# Antibody substitutions against a MarR family protein

How can an antibody cover a surface where acidic, basic and nonpolar side chains sit close together? This site on a MarR family protein from Streptosporangiales poses that problem, since burying a charge without a partner can cancel the benefit of good packing. Every structure and binding outcome here comes from computation, not measurement.

Target sequence: MSELDHGIADLNGDQAAVFQAVSYLESGPAGPGDLEQIARRAGLDRERASRALDELMGPLGLVTAVEDPNSARGHAVYRVQSLG

Starting antibody Fv: VH: EVQLLESGGGLVQPGGSLRLSCAASAFTFDESYMSWVRQAPGKGLEWVSSILITGSVTYYADSVKGRFTISRDNSKNTLYLQMNSLRAEDTAVYYCARLMGFGESNDIGVYVWGQGTTVTVSS VL: QAVLTQPASLSASPGASASLTCTLRSGFSVGKYSIYWYQQKPGSPPQYLLRYISDSNKQQGSGVPSRFSGSKDASANAGILLISGLQSEDEADYYCMINQKNKYVFGGGTKLTVL

The predicted pose of the binder on its target:
């Protein structure tokens, strides 16, 4: 938790908006959101949201992609990276 | 059903170049991490490269870094591997692979594999 | 530089159990990694079997029989694939893999023969 908080301080505007959207949707009743839901919540188009997601999932290590258990195979949802 | 189909393999001389393609279907390609994994004849699996959902973040095995370039075209649901400065030890079957996490997973692993395309580097 | 080491071969009888080990190089703790397992039959691409980090955090691949299971031996710093009730179709190569910071490390593979 504390390591994720430190990483949040280094986010640019798009990355911050996307991270907040991931976190918001994950804590909601429907669970983690897909790219479309995250983009909408973050106020970004799909391309900008997905670029921020790549940085959050790669070098920043704050977000991870998982298979949506409630949809057809091949659909991803995104959640805050857990420390394992 | 998720399908991955590689193409572009063939015979090439040392120092040559090849471009592999992987056509993807039956999943949301621009939401998936993708990877290339190779297998030399009679040998085990070796990870080559991975790419995140837009293509802006990439990773390479040390053995190919500087020579191979992974890329994707999300409008065509296609993954690419540009292989330059090929060496005999690059001879292998090259698999396209989809990476995914599951539920409470703390990371991402290879879930679905293509059928492979064969690259032979020989004089 | 993580390295995964697997025995090159293993033989077991139909109906018995096989325990396939995947040993992580010292300096890296098996407890910190999800261990992914794949099956590969001759002439075919690998197939995902399962992922194991702990009994409360594991995942069986779609259609993979429950007789395939994962575990870890912390004292040996190893992941374990257990195949119970061995059948002839289980004869295959088996690979373990870990994700180390978005770089992937495979073991050398174990050829399982069912006699």

HC and LC denote the antibody's heavy and light chains, each numbered sequentially, and residues without a chain label belong to the target. The starting interface uses the HC loops CDR-H1, CDR-H2 and CDR-H3. Each candidate is made from and compared with the best design so far, and substitutions carry forward only where stated.

## HC A26G and HC N106G

Q: What happens when glycines enter CDR-H1 and CDR-H3?

A: Predicted binding is weaker. HC position 26 only grazes R73 either way, but HC N106 has a backbone hydrogen bond to Q81 that disappears with glycine. Extra flexibility may loosen the loop, though neither substitution is tested alone.

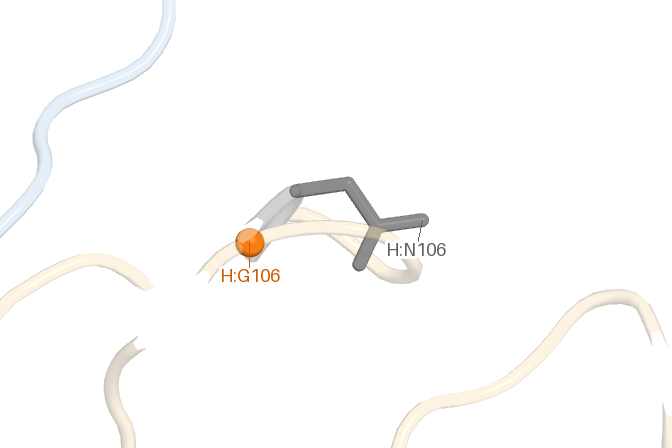
HC N106G is shown with the old binder laid onto the new pose, old residue gray and new orange, and no target residue (blue elsewhere) near enough to draw. Here and below, any dashes link polar atoms that lie close in one sampled model; the text goes by what most predictions agree on, which may be fewer bonds.

## HC N106Y and HC Y111F

Q: How does CDR-H3 respond to a new tyrosine and a phenylalanine?

A: This candidate is a far poorer predicted binder. Beforehand, the HC N106 backbone bonds to Q81 and HC Y111 has no lasting target contact. Afterward, the antibody cannot be placed reliably, so contacts cannot show which change is responsible.

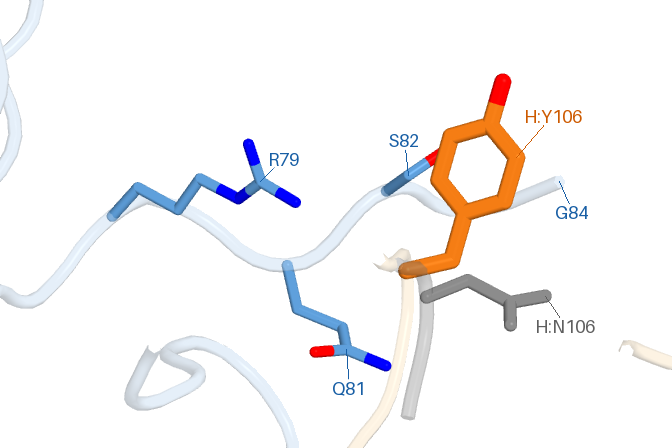
HC N106Y is shown with target residues R79, Q81, S82 and G84.

## HC L52I and HC I108P

Q: What follows from an isoleucine in CDR-H2 and a proline in CDR-H3?

A: The predicted effect is strongly negative. HC L52 rests against D54 and M57, while HC I108 only brushes T64 and A65. The candidate has no dependable pose. Isoleucine branches closer to the backbone than leucine, and proline restricts backbone shape, so either might distort its loop.

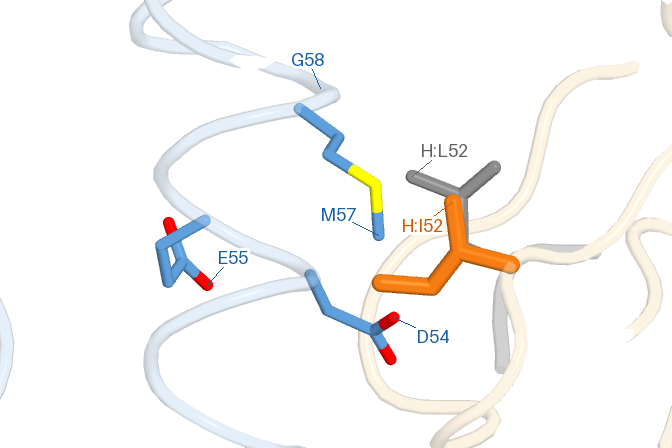
HC L52I is laid onto the earlier design's pose beside D54, E55, M57 and G58.

## HC S56R

Q: What does replacing a CDR-H2 serine with arginine do?

A: It is predicted to be very harmful. HC S56 hydrogen-bonds to D54 on a target helix, and with arginine the binding geometry becomes uncertain. Although arginine can pair with an acid, it may be too bulky here or be repelled by nearby R51.

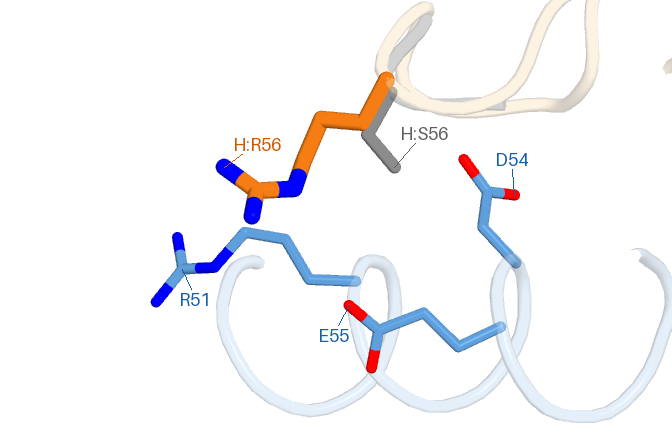
HC S56R appears with target residues R51, D54 and E55.

## HC Y33I and HC V57P

Q: How does the design fare with isoleucine in CDR-H1 and proline in CDR-H2?

A: Predicted binding is much weaker. HC Y33 originally lies against M57, and HC V57 against D54 and P59, but the candidate yields no trustworthy arrangement. Losing the ring or constraining CDR-H2 could disturb this packing.

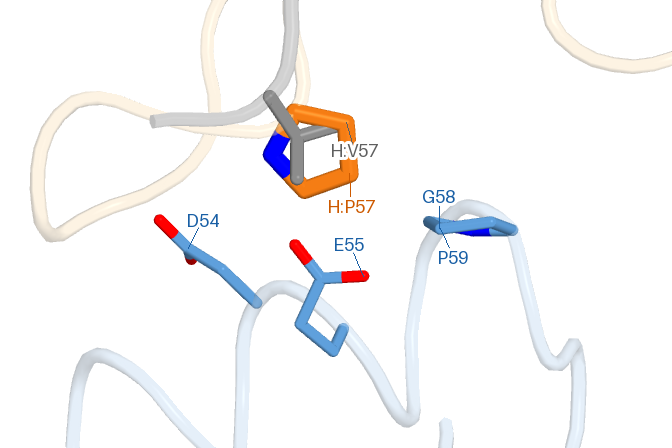
HC V57P is overlaid on the earlier design's pose with D54, E55, G58 and P59.

## HC E31Q and HC L52Y

Q: What comes of neutralizing a CDR-H1 acid while adding a ring to CDR-H2?

A: The pair is predicted to be harmless, with about the same outcome. HC E31 touches L35, forms a salt bridge with R46, and hydrogen-bonds to H75 and the A76 backbone, whereas glutamine only skims these residues. HC Y52 keeps leucine's contacts with D54 and M57 and adds G58.

Elsewhere, HC Y33 reaches A65, HC I53 leaves M57, and HC S56 loses its bond to D54. Gains may offset losses, and the starting design is retained.

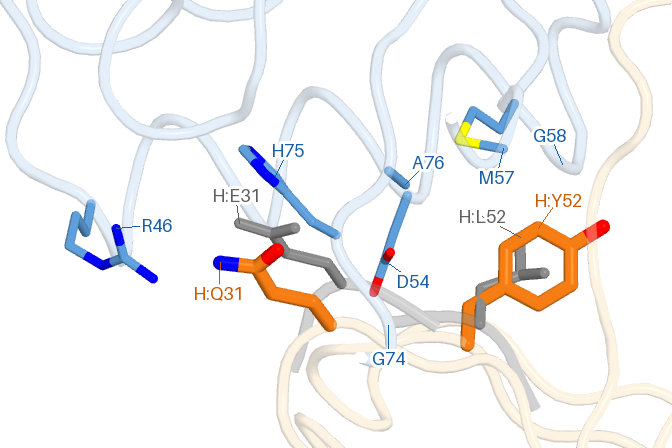
HC E31Q and HC L52Y are shown with R46, D54, M57, G58, G74, H75 and A76.

## HC G103D and HC S105E

Q: What is the effect of adding two acids to CDR-H3?

A: The result is a much poorer predicted binder. The HC G103 backbone originally bonds to R79, while HC S105 has no consistent partner. No reliable complex emerges with the acids. The loop may need glycine's backbone freedom, or the new charges may repel E67 and D68.

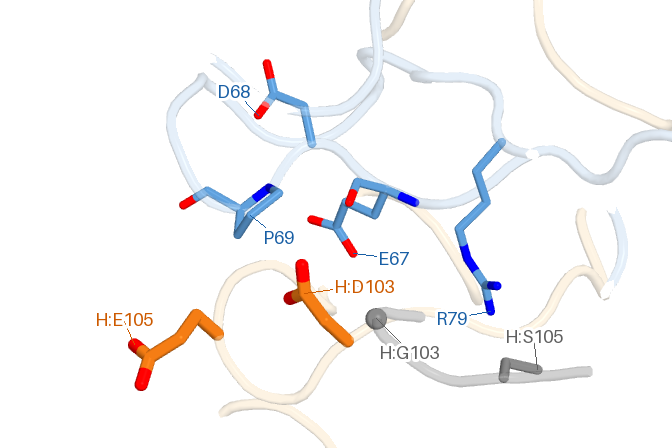
HC G103D and HC S105E are laid onto the earlier design's pose near E67, D68, P69 and R79.

## HC R98A

Q: What happens when a CDR-H3 arginine is trimmed to alanine?

A: The predicted effect is negative and large. HC R98 hydrogen-bonds to the G74 backbone, which alanine's side chain cannot do, and the candidate's placement is uncertain. The arginine may both anchor the target and support its own loop.

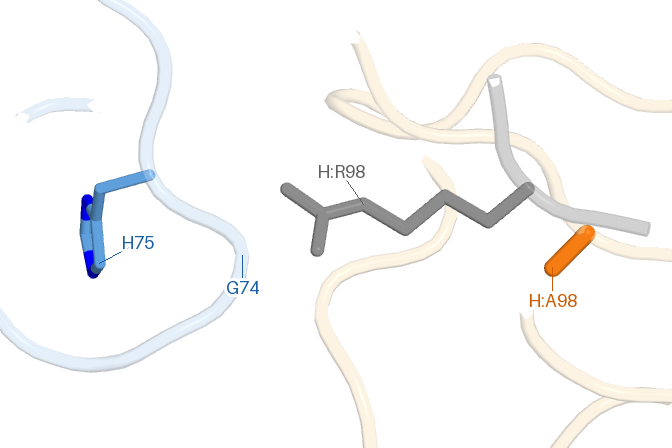
HC R98A is shown beside target residues G74 and H75.

## HC G55D

Q: How does aspartate compare with glycine in CDR-H2?

A: Predicted binding is stronger. HC G55 hardly reaches D54, whereas HC D55 forms a salt bridge with R51 on the same helix. This charge pairing probably explains the gain, and the substitution carries forward.

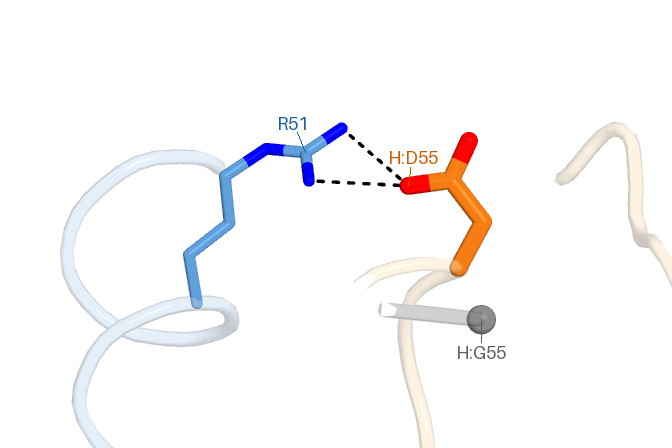
HC G55D is shown with target residue R51.

## HC I53Y and HC E104G

Q: What follows when CDR-H2 gains a tyrosine and CDR-H3 a glycine?

A: This candidate is a better predicted binder, and both substitutions carry forward. HC Y53 keeps isoleucine's M57 contact and backbone bond to D54, gives up S50, and both packs against and hydrogen-bonds to Y78. HC G104 retains a backbone bond to T64 but loses glutamate's bond to S82.

HC E31 also switches a hydrogen bond from H75 to Y78, and HC F102 settles against A65 and V66. Packing is lost between HC T54 and D54 and between HC M100 and E67. Tyrosine's ring and hydroxyl plausibly suit this partly polar surface, but the credit belongs to the pair.

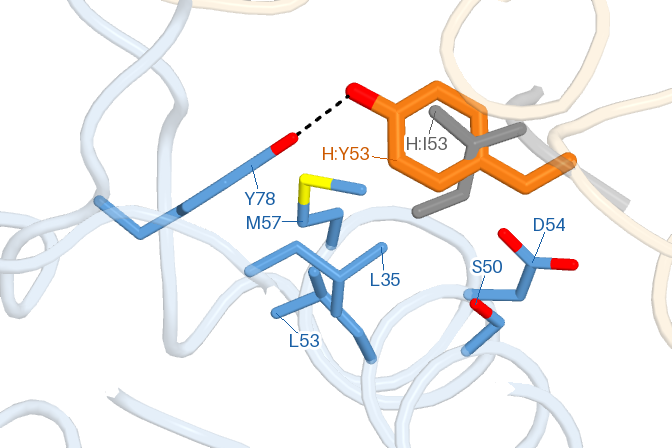
HC I53Y appears among L35, S50, L53, D54, M57 and Y78.

## HC Y59E

Q: What does exchanging a CDR-H2 tyrosine for glutamate do?

A: Predicted binding becomes far weaker. HC Y59 only brushes G58 and P59, and glutamate makes no lasting contact. HC Y53 gains packing against D54, while HC E31 loses its bond to Y78. These modest changes do not explain so large an effect.

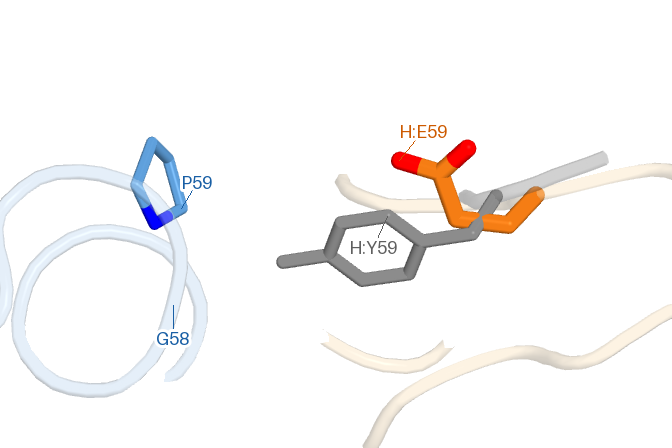
HC Y59E is shown with target residues G58 and P59.

## HC T54L and HC S56N

Q: How do leucine and asparagine compare with two hydroxyl-bearing residues in CDR-H2?

A: Together they are predicted to be very harmful. HC T54 nestles against S50 and R51 and bonds to D54 through both backbone and side chain, while HC S56 also bonds to D54. The candidate cannot be positioned with confidence. Small hydroxyl-bearing side chains may fit around this aspartate better than larger ones.

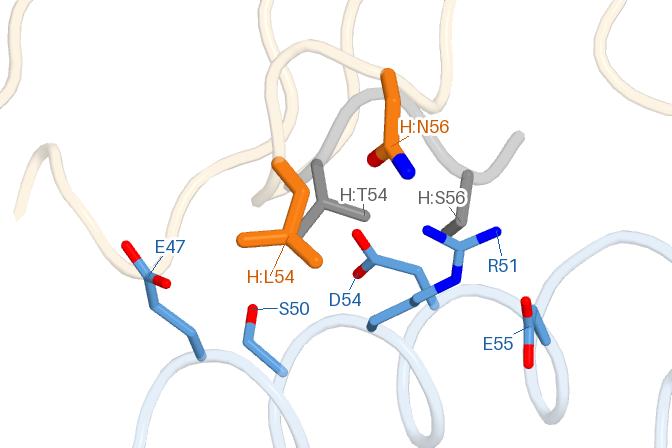
HC T54L and HC S56N appear with E47, S50, R51, D54 and E55.

## HC E31M and HC T54W

Q: What happens with methionine in CDR-H1 and tryptophan in CDR-H2?

A: The predicted effect is strongly negative, and the pose shifts. HC M31 lies against S50 and L53, giving up glutamate's L35 contact, R46 salt bridge and Y78 hydrogen bond. HC W54 covers E47, S50, R51 and D54 and bonds to S50. It keeps the backbone bond to D54 but not the side-chain bond.

Although HC M100 regains E67, HC Y53 loses M57 and Y78. The new packing seems a poor trade for the interactions it displaces.

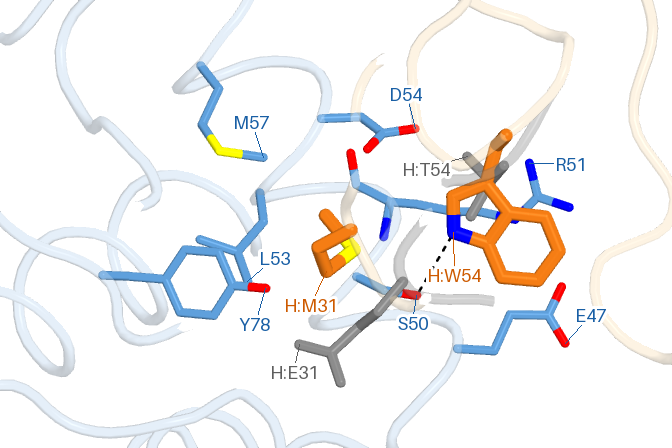
HC T54W and HC E31M are shown with E47, S50, R51, L53, D54, M57 and Y78.

## HC L52V

Q: How does valine compare with leucine in CDR-H2?

A: It gives a far poorer predicted binder. HC L52 rests on D54, and valine leaves the complex without a reliable pose. Isoleucine also appears here in a much poorer candidate, whereas tyrosine appears in a neutral one. This suggests that branching next to the backbone fits badly, though only valine is tested alone.

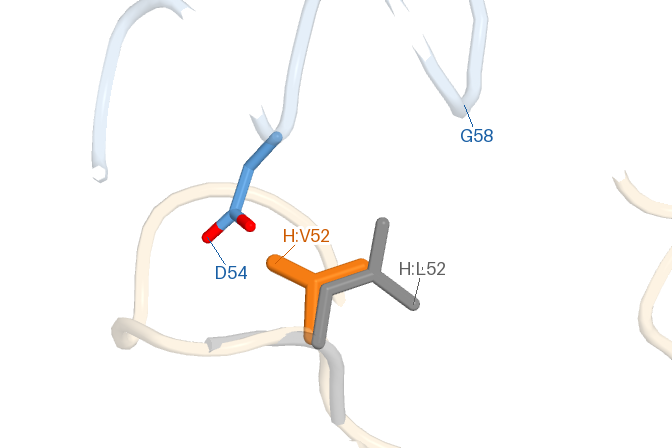
HC L52V is laid onto the earlier design's pose beside D54 and G58.

## HC F27I and HC G101F

Q: What results from removing a phenylalanine in CDR-H1 and adding one in CDR-H3?

A: The pair is predicted to be helpful and carries forward. HC position 27 has no stable target contact before or after. HC G101 also has none in the best design so far, but HC F101 packs against M57, A65 and E67, and its backbone hydrogen-bonds to E67.

HC R98 gains a salt bridge with E67, and packing returns between HC M100 and E67 and between HC T54 and D54. Meanwhile, HC Y33 leaves M57, and HC F102 leaves A65 and V66. The new ring plausibly bridges the target's helix and strand, although HC F27I may contribute indirectly.

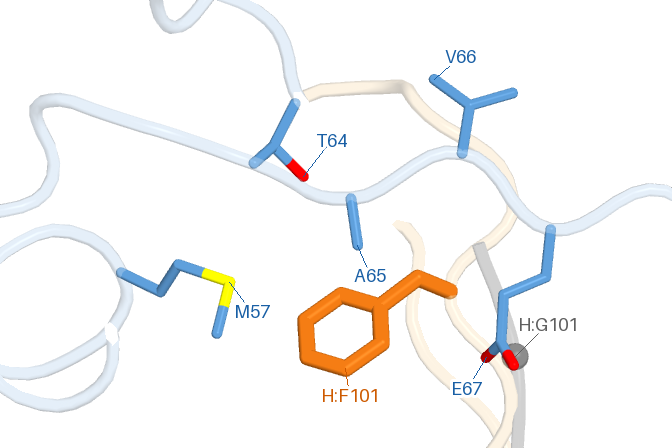
HC G101F appears with M57, T64, A65, V66 and E67.

## HC V57K and HC F101H

Q: What do lysine in CDR-H2 and histidine in CDR-H3 do?

A: They make predicted binding much weaker. HC V57 lies against D54, E55 and P59, and HC F101 against M57, A65 and E67. With both replaced, no dependable arrangement emerges. Despite the nearby acids, one or both positions may need nonpolar packing.

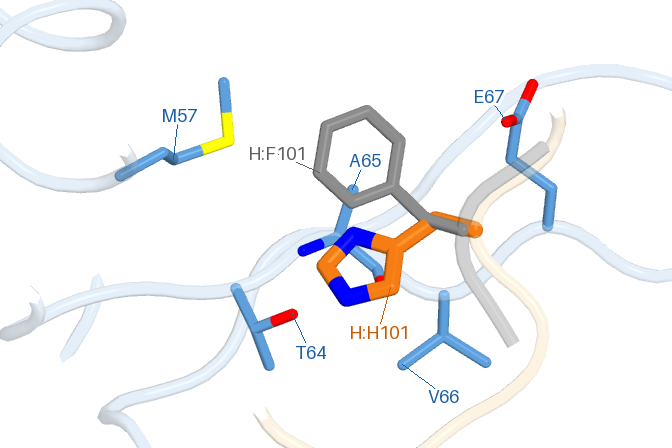
HC F101H is overlaid on the earlier design's pose with M57, T64, A65, V66 and E67.

## What this target wants from a binder

The best design overall carries HC F27I, HC I53Y, HC G55D, HC G101F and HC E104G, with the LC unchanged. It is a far better predicted binder than the start, and its interface is modelled with confidence.

Final sequence: VH: EVQLLESGGGLVQPGGSLRLSCAASAITFDESYMSWVRQAPGKGLEWVSSILYTDSVTYYADSVKGRFTISRDNSKNTLYLQMNSLRAEDTAVYYCARLMFFGGSNDIGVYVWGQGTTVTVSS VL: QAVLTQPASLSASPGASASLTCTLRSGFSVGKYSIYWYQQKPGSPPQYLLRYISDSNKQQGSGVPSRFSGSKDASANAGILLISGLQSEDEADYYCMINQKNKYVFGGGTKLTVL

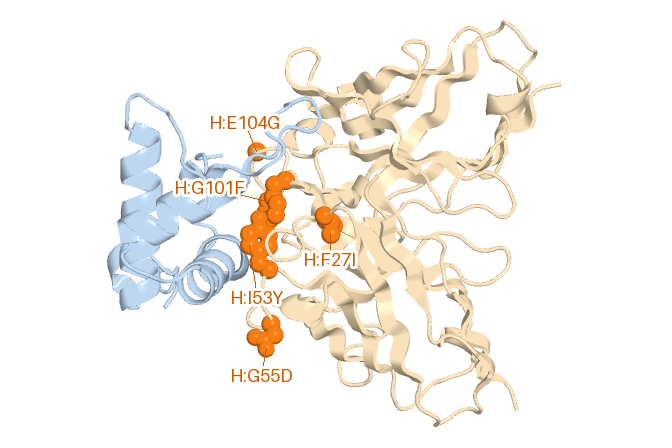
The whole final complex shows the target in pale blue, the binder in pale orange and side chains that differ from the start as orange spheres.

Along the target helix, the predictions favor acids facing arginines: HC D30 and HC E31 at R46, and HC D55 at R51. They favor small hydroxyl-bearing residues, HC T54 and HC S56, around D54, flanked by nonpolar HC L52 and HC V57.

Around M57, the favored design uses aromatic rings, with HC Y53 reaching L53 and Y78 and HC F101 reaching A65 and E67, although each enters alongside another substitution. HC R98 supplies a positive charge for E67, HC M100 and HC Y111 cover P69, and the HC G103 backbone bonds to A65 and R79.

The predictions argue most directly against valine at HC 52, arginine at HC 56, glutamate at HC 59 and alanine at HC 98. Paired substitutions also counsel against prolines at HC 57 and HC 108, bulk at HC 54, acids at HC 103 and HC 105, polar replacements at HC 57 and HC 101, and glycine or tyrosine at HC 106.